Reshaping a nanobody against a bacterial cupin

The starting design is a nanobody that lies against a bacterial cupin domain-containing protein, using all three CDR loops and part of its framework. These structures and binding outcomes come from computation, and none has been measured.

Target sequence: MSSEHFTGTAWTHEIVANDPAYPLLSGSVHFEPSSRTDWHSHPGGQIIIVTEGEGYYQEAGRDRRIIRRGDVIKSLPGVRHWHGASRDRAITFVHVVPNAEDGYLIWYEAVTDEQYFKG

Starting nanobody: QVQLQESGGGLVQAGGSLRLSCAASGSISRLSVMGWYRQAPGKQRELVAAITSRGRTDYANSVKGRFTISRDNAANTVYLQMNSLKPEDTAVYYCNVFNVRSATDYEDYWGQGTQVTVSS

A model of the two together, with the target as the first chain:
């Protein structure tokens, strides 16, 4: 996975490729401890299903949330957010970006260590 | 695979206007987002504006109401109309295409950067 939009180490595997009948993208993402995305949004929205481990999810203007196996997070279209692993634990989740033809993803700035650790 | 040609930067007085353009060659998926980022010395690169193939836009708060992004899908060209320019807008502006084929197959393409300098 490209490091340009991530801090630390992440791995991805495709689950659903772009399919005209199902205009969504889906993959599995694994973050090593303390690893995370930059701030971003999904014009079509995003659903995250945590399958293993512990991580963080934060929307702009809201508090950082701890997320764990079994949690489902729904990011509404256009909501600016980031996600990643917690300080000491890795996380694996499945993500689904519905309405992918509305644009997959818009990247913003990196999540600084100050932002990451303060919550 | 995708090459970006930027134009339109330069020196302008505060309150003035500039129009940036960026033409992309090569194959760009309909899932992709085109836009403009800028970087001032000593600062992190930041999004200025982004636009999807269906015309959905997003702007940095600092430029809302002053800048307008638009896109010609047939020409694979994105434009940034920059009005009411301020000295704080001084930066190198980079065209960006985030080209997406799948959840694991995507790539950023960047223009060479064009200097915009706004004098007081």

Numbering runs sequentially along each chain and follows no antibody scheme. The nanobody's CDR1, CDR2 and framework gather around the target's Glu101 to Tyr108, a stretch that is acidic at one end and largely hydrophobic at the other. CDR3 also reaches the target's N-terminus and the strand carrying Thr12 to Glu14. Each variant is built on the best design so far and compared with it.

What does Arg30Ser/Thr104Tyr do? It is predicted to be tolerated, with about the same standing as the start, which is kept. In CDR1, serine gives up the salt bridge to the target's Glu101. In CDR3, tyrosine keeps threonine's packing, reaches the target's Gly27, Ser28 and His95, and hydrogen-bonds to Glu14 and His95. The gain may offset the loss.

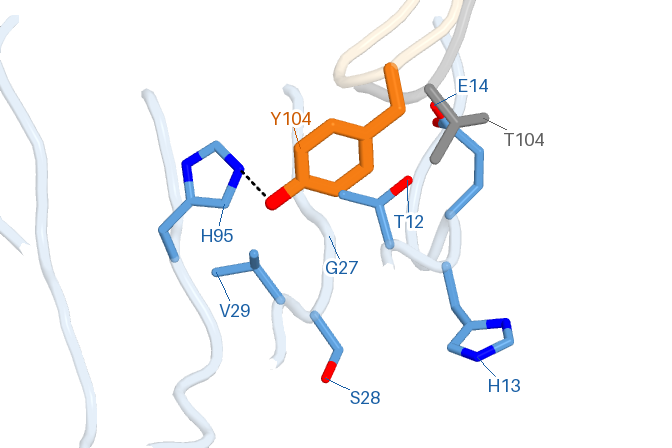
Thr104Tyr near the target's Thr12 to Glu14 and His95, with the old side chain in gray, the new in orange and target residues in blue. These views use one predicted model apiece and draw its polar contacts as dashes; the text follows the consensus of the predictions, so the two can differ.

How does Val100Phe/Tyr106Gly fare? This CDR3 pair is predicted to be damaging. Phenylalanine adds the target's Leu25 to valine's contact with Tyr104, but glycine has no side chain to rest on the target's Met1. The nanobody's Ser102 also loses its hydrogen bond to the target's Glu14. The extra hydrophobic contact apparently cannot cover these losses.

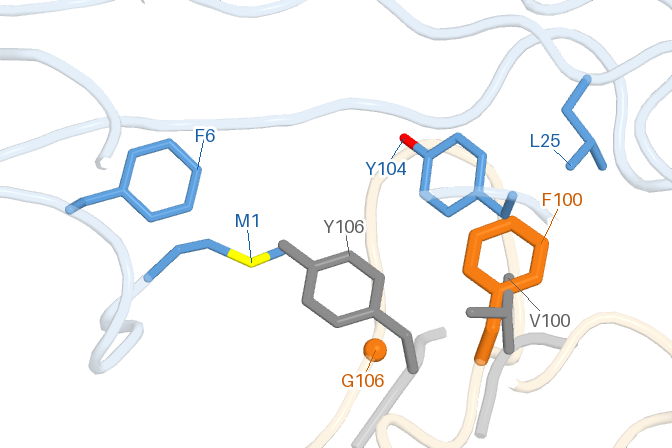
Val100Phe and Tyr106Gly with the target's Met1, Phe6, Leu25 and Tyr104.

What about Arg54Lys/Phe98His? The prediction is that it is damaging. Lysine in CDR2 keeps the salt bridge to the target's Asp102 but loses the one to Glu101, perhaps because arginine's broader charged group spans neighboring acids better. Histidine in CDR3 still lies against the target's Trp107, though with a smaller, more polar ring.

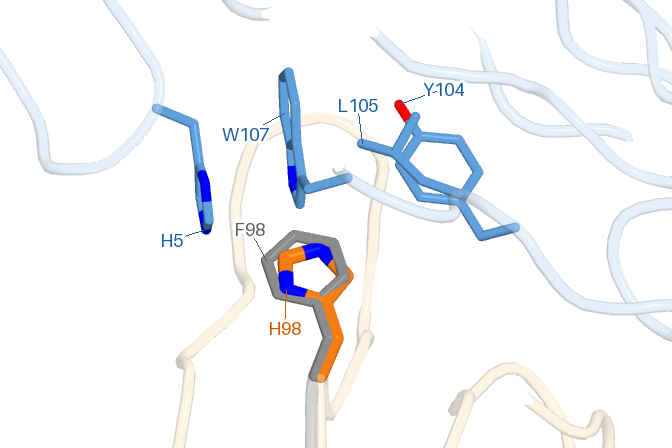
Phe98His with the target's His5, Tyr104, Leu105 and Trp107.

Where does Asp58Met/Asp108Ser lead? It is predicted to be severely damaging. Methionine in CDR2 trades a hydrogen bond and packing with the target's Tyr108 for contact with Ile106. Serine in CDR3 removes a negative charge near the target's Glu4 and still hydrogen-bonds to His5, but stops packing on either. Any relief from charge repulsion seems to be outweighed.

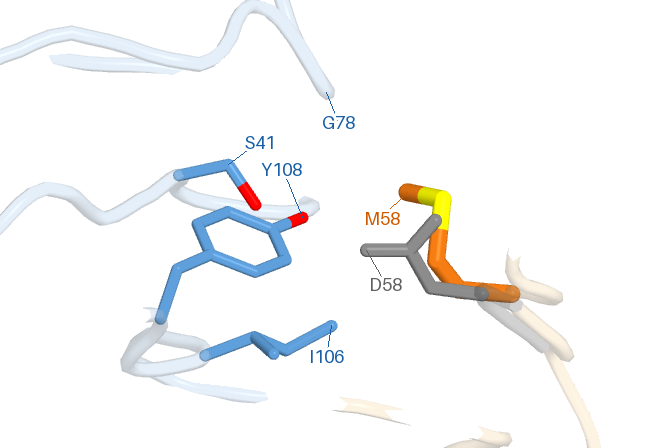
Asp58Met with the target's Ser41, Gly78, Ile106 and Tyr108.

What happens with Ala50Met/Thr104Tyr? This variant is predicted to be damaging. The tyrosine again hydrogen-bonds to the target's Glu14 and His95, while methionine in CDR2 only meets the target's Ile106, as alanine did. Since the tyrosine appeared earlier in a tolerated pair, suspicion falls on methionine, which may be too large here.

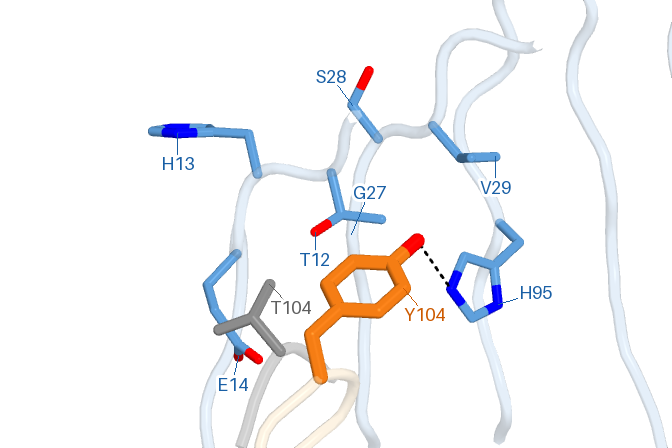
Thr104Tyr with the target's Thr12 to Glu14, Gly27 to Val29 and His95.

How does CDR3 respond to Phe98Ser/Arg101Glu? The pair is predicted to be damaging. Serine loses the ring's packing against the target's Trp107. Glutamate replaces an arginine that had no lasting contact and gains a backbone hydrogen bond to the target's Asn18. Lost aromatic packing is a plausible cause, though the charge reversal could also matter.

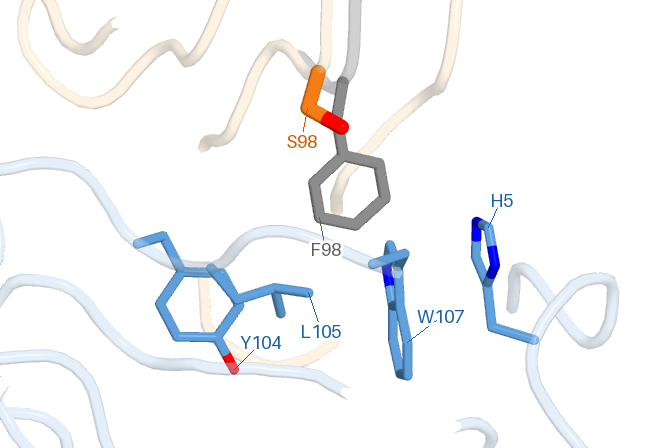
Phe98Ser with the target's His5, Tyr104, Leu105 and Trp107.

What comes of Val33Leu/Ala103Phe? It is predicted to be damaging. Where alanine only grazed the target, phenylalanine in CDR3 spreads over Thr12 to Glu14, Ser26, Gly27, Val29 and His95. However, leucine in CDR1 loses the target's Gly103, the nanobody's Leu31 loses its backbone hydrogen bond to the target's Tyr104, and its Ala50 leaves the target's Ile106. The added bulk may unseat the central interface.

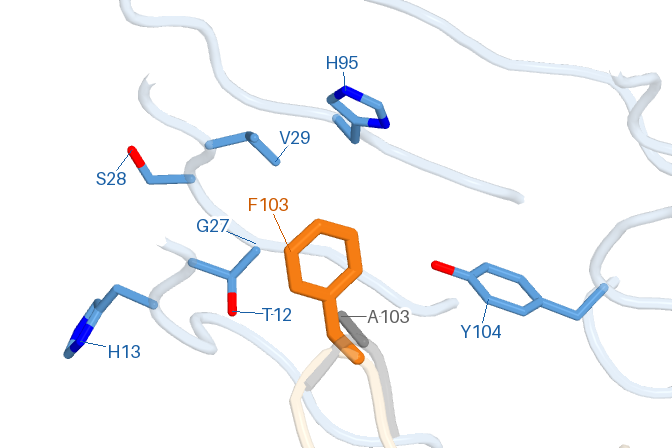
Ala103Phe with the target's Thr12, His13, Gly27 to Val29, His95 and Tyr104.

And Asp58Leu/Phe98Leu? Together these substitutions are predicted to be damaging. Leu58 packs against the target's Ile106 and Tyr108, and Leu98 against its Leu105 and Trp107, so both find hydrophobic partners. But the hydrogen bond to Tyr108 is gone, as is the ring beside Trp107, suggesting that hydrophobic contact alone is not enough.

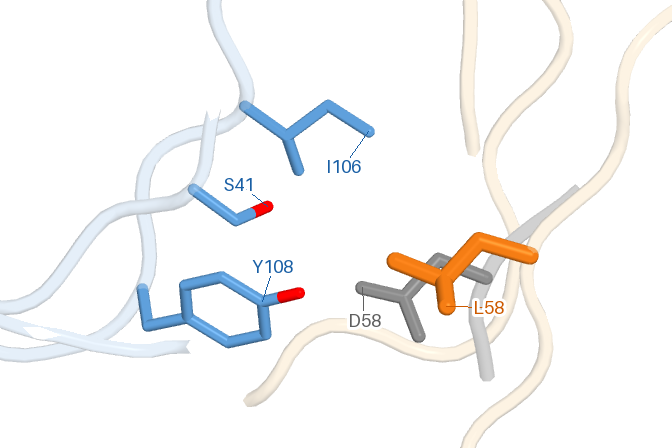
Asp58Leu with the target's Ser41, Ile106 and Tyr108.

What is the effect of Arg56Ile/Asp58Met? This CDR2 pair is predicted to be damaging. Isoleucine rests on the target's Asp102, giving up arginine's packing and hydrogen bond at Pro43. Methionine touches the target's Tyr108 without hydrogen-bonding to it, a loss shared by the earlier variants that replaced Asp58.

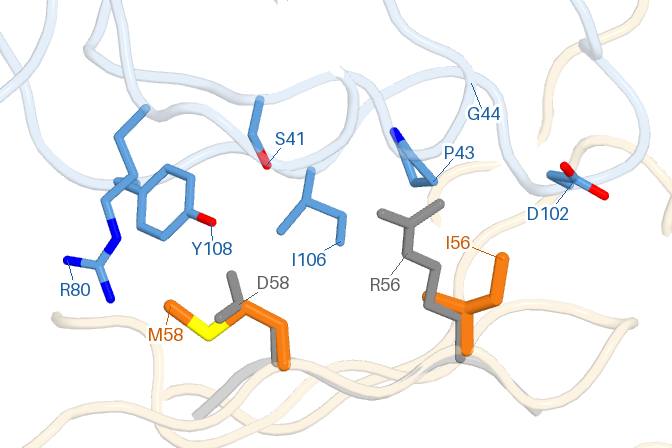
Arg56Ile and Asp58Met with the target's Pro43, Arg80, Asp102, Ile106 and Tyr108.

How does Thr52Ser/Val100Thr compare? It is predicted to be advantageous and becomes the best design so far. Serine in CDR2 keeps the hydrogen bond to the backbone of the target's Asp102 but no longer packs on Pro43 or Gly103. Threonine in CDR3 lies on the target's Tyr104, as valine did.

Elsewhere, the nanobody's Leu47 gains contact with the target's Ile106. In this design, the nanobody's Arg56 also forms a salt bridge with the target's Asp102, while its Asp58 and Tyr59 engage the target's Arg80 through a salt bridge and a backbone hydrogen bond, respectively. Losing a methyl group may let CDR2 settle, but neither substitution is tested alone.

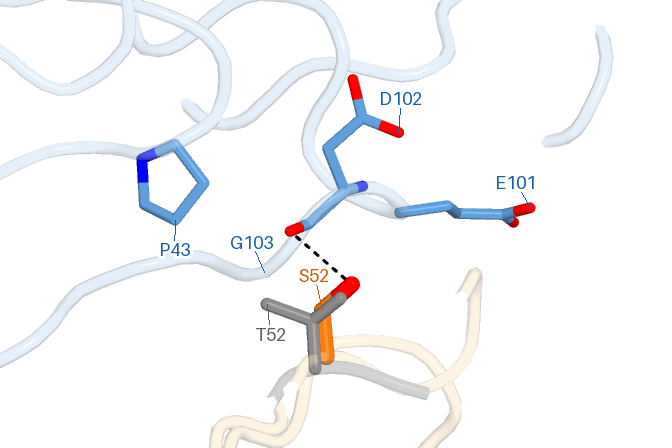
Thr52Ser with the target's Pro43, Glu101, Asp102 and Gly103.

With Ser52 and Thr100 in place, what does Ala50Glu/Ser102Tyr do? It is predicted to be severely damaging. No reliable bound arrangement emerges, so the new contacts cannot be read. Glutamate puts a charge where alanine met the target's hydrophobic Ile106, and tyrosine adds a large ring where CDR3's serine only brushed the target's Glu14 and Leu25. Either could be disruptive.

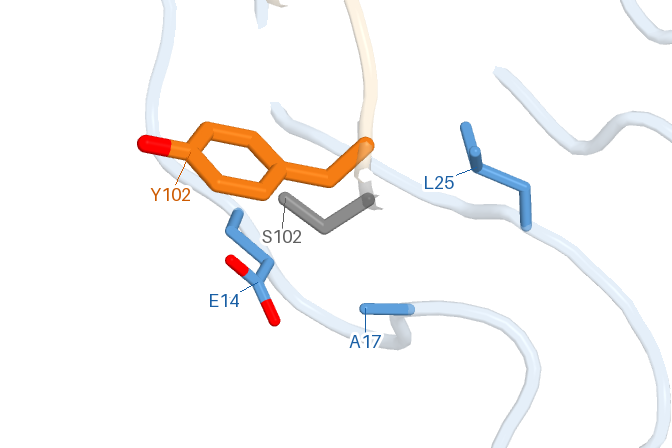
Ser102Tyr with the target's Glu14, Ala17 and Leu25.

What about Thr100Asp/Ser102Val? This too is predicted to be severely damaging. Aspartate still touches the target's Tyr104, valine just grazes its Thr12, and the nanobody's Arg45 even gains a salt bridge to the target's Glu4. The contacts do not explain the drop, though shielding a charge from water beside an aromatic ring could be costly.

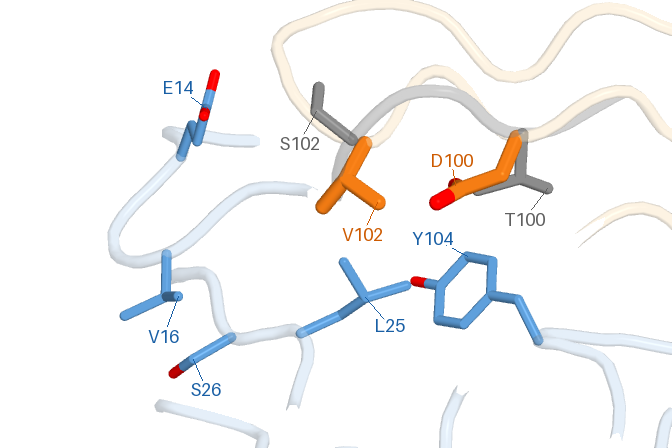
Thr100Asp and Ser102Val with the target's Glu14, Val16, Leu25, Ser26 and Tyr104.

How does CDR2 take Ser52Asn/Asp58Thr? The predicted effect is severely damaging. Asparagine preserves serine's contacts with the target's Asp102. Threonine, however, loses both the salt bridge to the target's Arg80 and the hydrogen bond to its Tyr108, and the nanobody's Tyr59 also lets go of Arg80. Dismantling this polar network probably contributes.

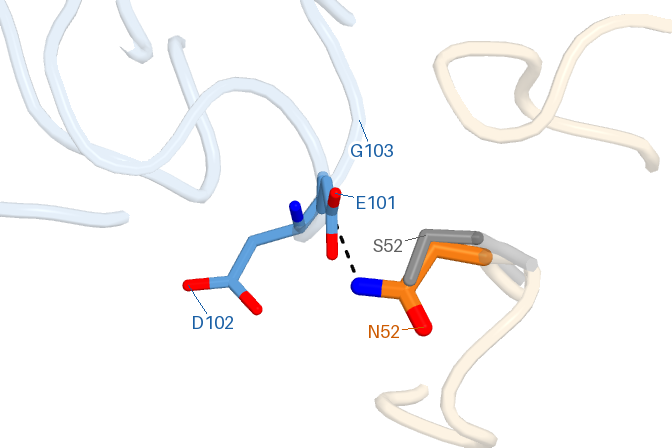
Ser52Asn with the target's Glu101, Asp102 and Gly103.

What happens with Ser52Asn/Phe98Tyr? It is predicted to be severely damaging as well. Tyrosine keeps the packing on the target's Leu105 and Trp107 and adds a hydrogen bond to Trp107. Asparagine again holds the target's Asp102, and again the nanobody's Tyr59 loses its bond to the target's Arg80. That repetition suggests the larger side chain at position 52 displaces CDR2, although the tyrosine may share the blame.

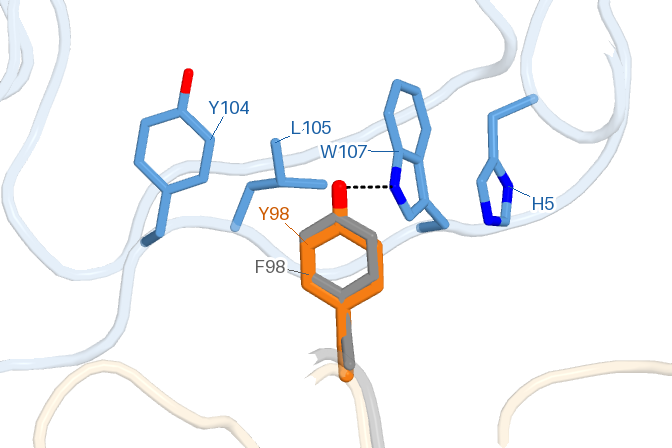
Phe98Tyr with the target's His5, Tyr104, Leu105 and Trp107.

Where does Arg56Ile/Ala103Val lead? It is predicted to be advantageous, and both substitutions join the best design so far. Valine in CDR3 turns alanine's glancing touches into packing against the target's Thr12, Glu14, Leu25, Ser26 and Tyr104. Isoleucine rests on the target's Asp102, giving up arginine's salt bridge there and its contacts with Pro43. Valine's fit is an appealing explanation, but the credit cannot be divided. Unlike the earlier variant with Ile56, this one keeps the nanobody's Asp58.

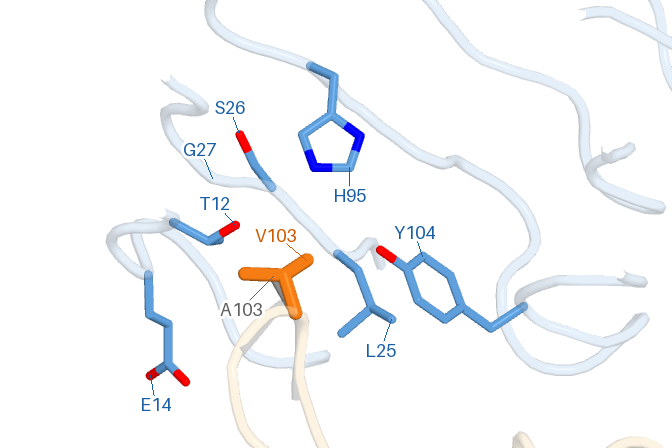
Ala103Val with the target's Thr12, Glu14, Leu25 to Gly27, His95 and Tyr104.

On this updated design, how does Arg30Asn/Asp58Gly fare? It is predicted to be damaging. Asparagine turns the salt bridge to the target's Glu101 into a hydrogen bond, and glycine loses the bonds to the target's Arg80 and Tyr108. The nanobody's Asn61 picks up a hydrogen bond to Arg80, which apparently does not compensate.

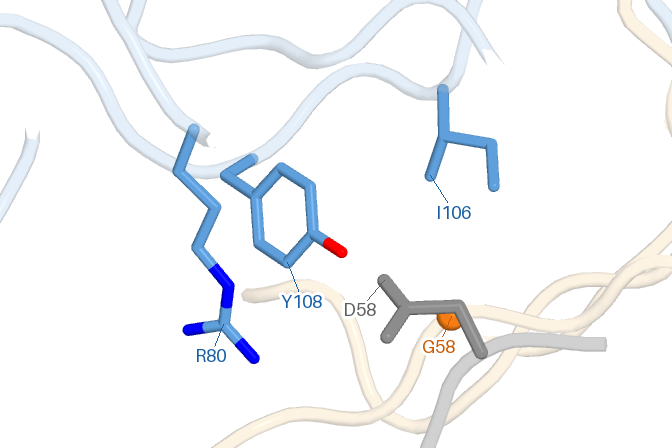
Asp58Gly with the target's Arg80, Ile106 and Tyr108.

What does Val103Tyr/Asp108Phe do in CDR3? The pair is predicted to be damaging. Tyrosine hydrogen-bonds to the target's Glu14 and His95 but leaves its Leu25 and Tyr104, while the nanobody's Thr104 loses packing on the target's Thr12 and His13. Phenylalanine removes the like charge near the target's Glu4 and reaches Trp107, at the cost of the hydrogen bond to His5. The large ring at position 103 may displace useful contacts as it makes its own.

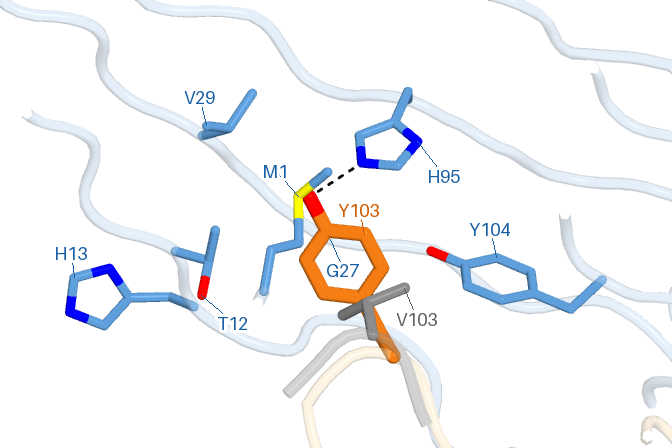
Val103Tyr with the target's Thr12, His13, Gly27, Val29, His95 and Tyr104.

The best design overall carries Thr52Ser/Arg56Ile/Val100Thr/Ala103Val. It is predicted to bind better than the start, with a confidently modelled interface.

Final nanobody: QVQLQESGGGLVQAGGSLRLSCAASGSISRLSVMGWYRQAPGKQRELVAAISSRGITDYANSVKGRFTISRDNAANTVYLQMNSLKPEDTAVYYCNVFNTRSVTDYEDYWGQGTQVTVSS

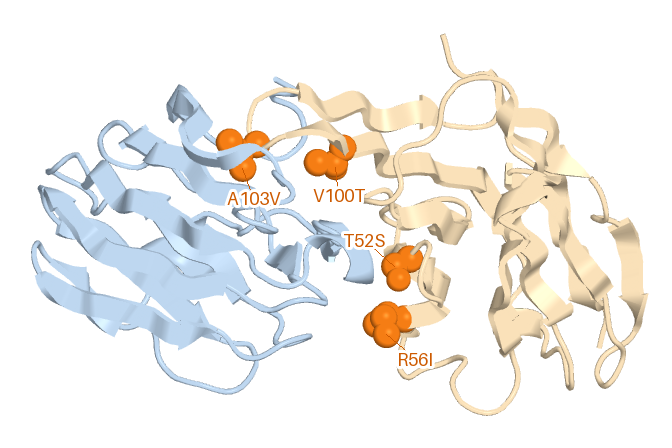
The final complex, with the target in pale blue, the nanobody in pale orange and the substituted side chains as orange spheres.

What does this target want from a binder? The predictions favor keeping the grip on its Glu101 to Tyr108 stretch. The nanobody's Arg30 and Arg54 meet the acidic end, although Arg30 is lost in a tolerated pair. Its Leu31 and Tyr37 hydrogen-bond to the target's backbone, and its Val33, Leu47 and Ala50 cover the target's Ile106. The most consistent preferences are for Asp58, bonded to the target's Tyr108 and Arg80, and Phe98, against the target's Trp107. Every variant replacing either is predicted to be damaging.

Elsewhere on the nanobody, the predictions favor modest side chains: serine at 52 and 102, uncharged threonine at 100, and valine at 103, paired with isoleucine at 56. They disfavor variants with larger residues at 50, asparagine at 52, aspartate at 100 or an aromatic ring at 103, as well as those removing Asp108 despite its nearness to the target's Glu4. Because substitutions come in pairs, these preferences are inferences, but they point toward small adjustments that preserve the polar anchors.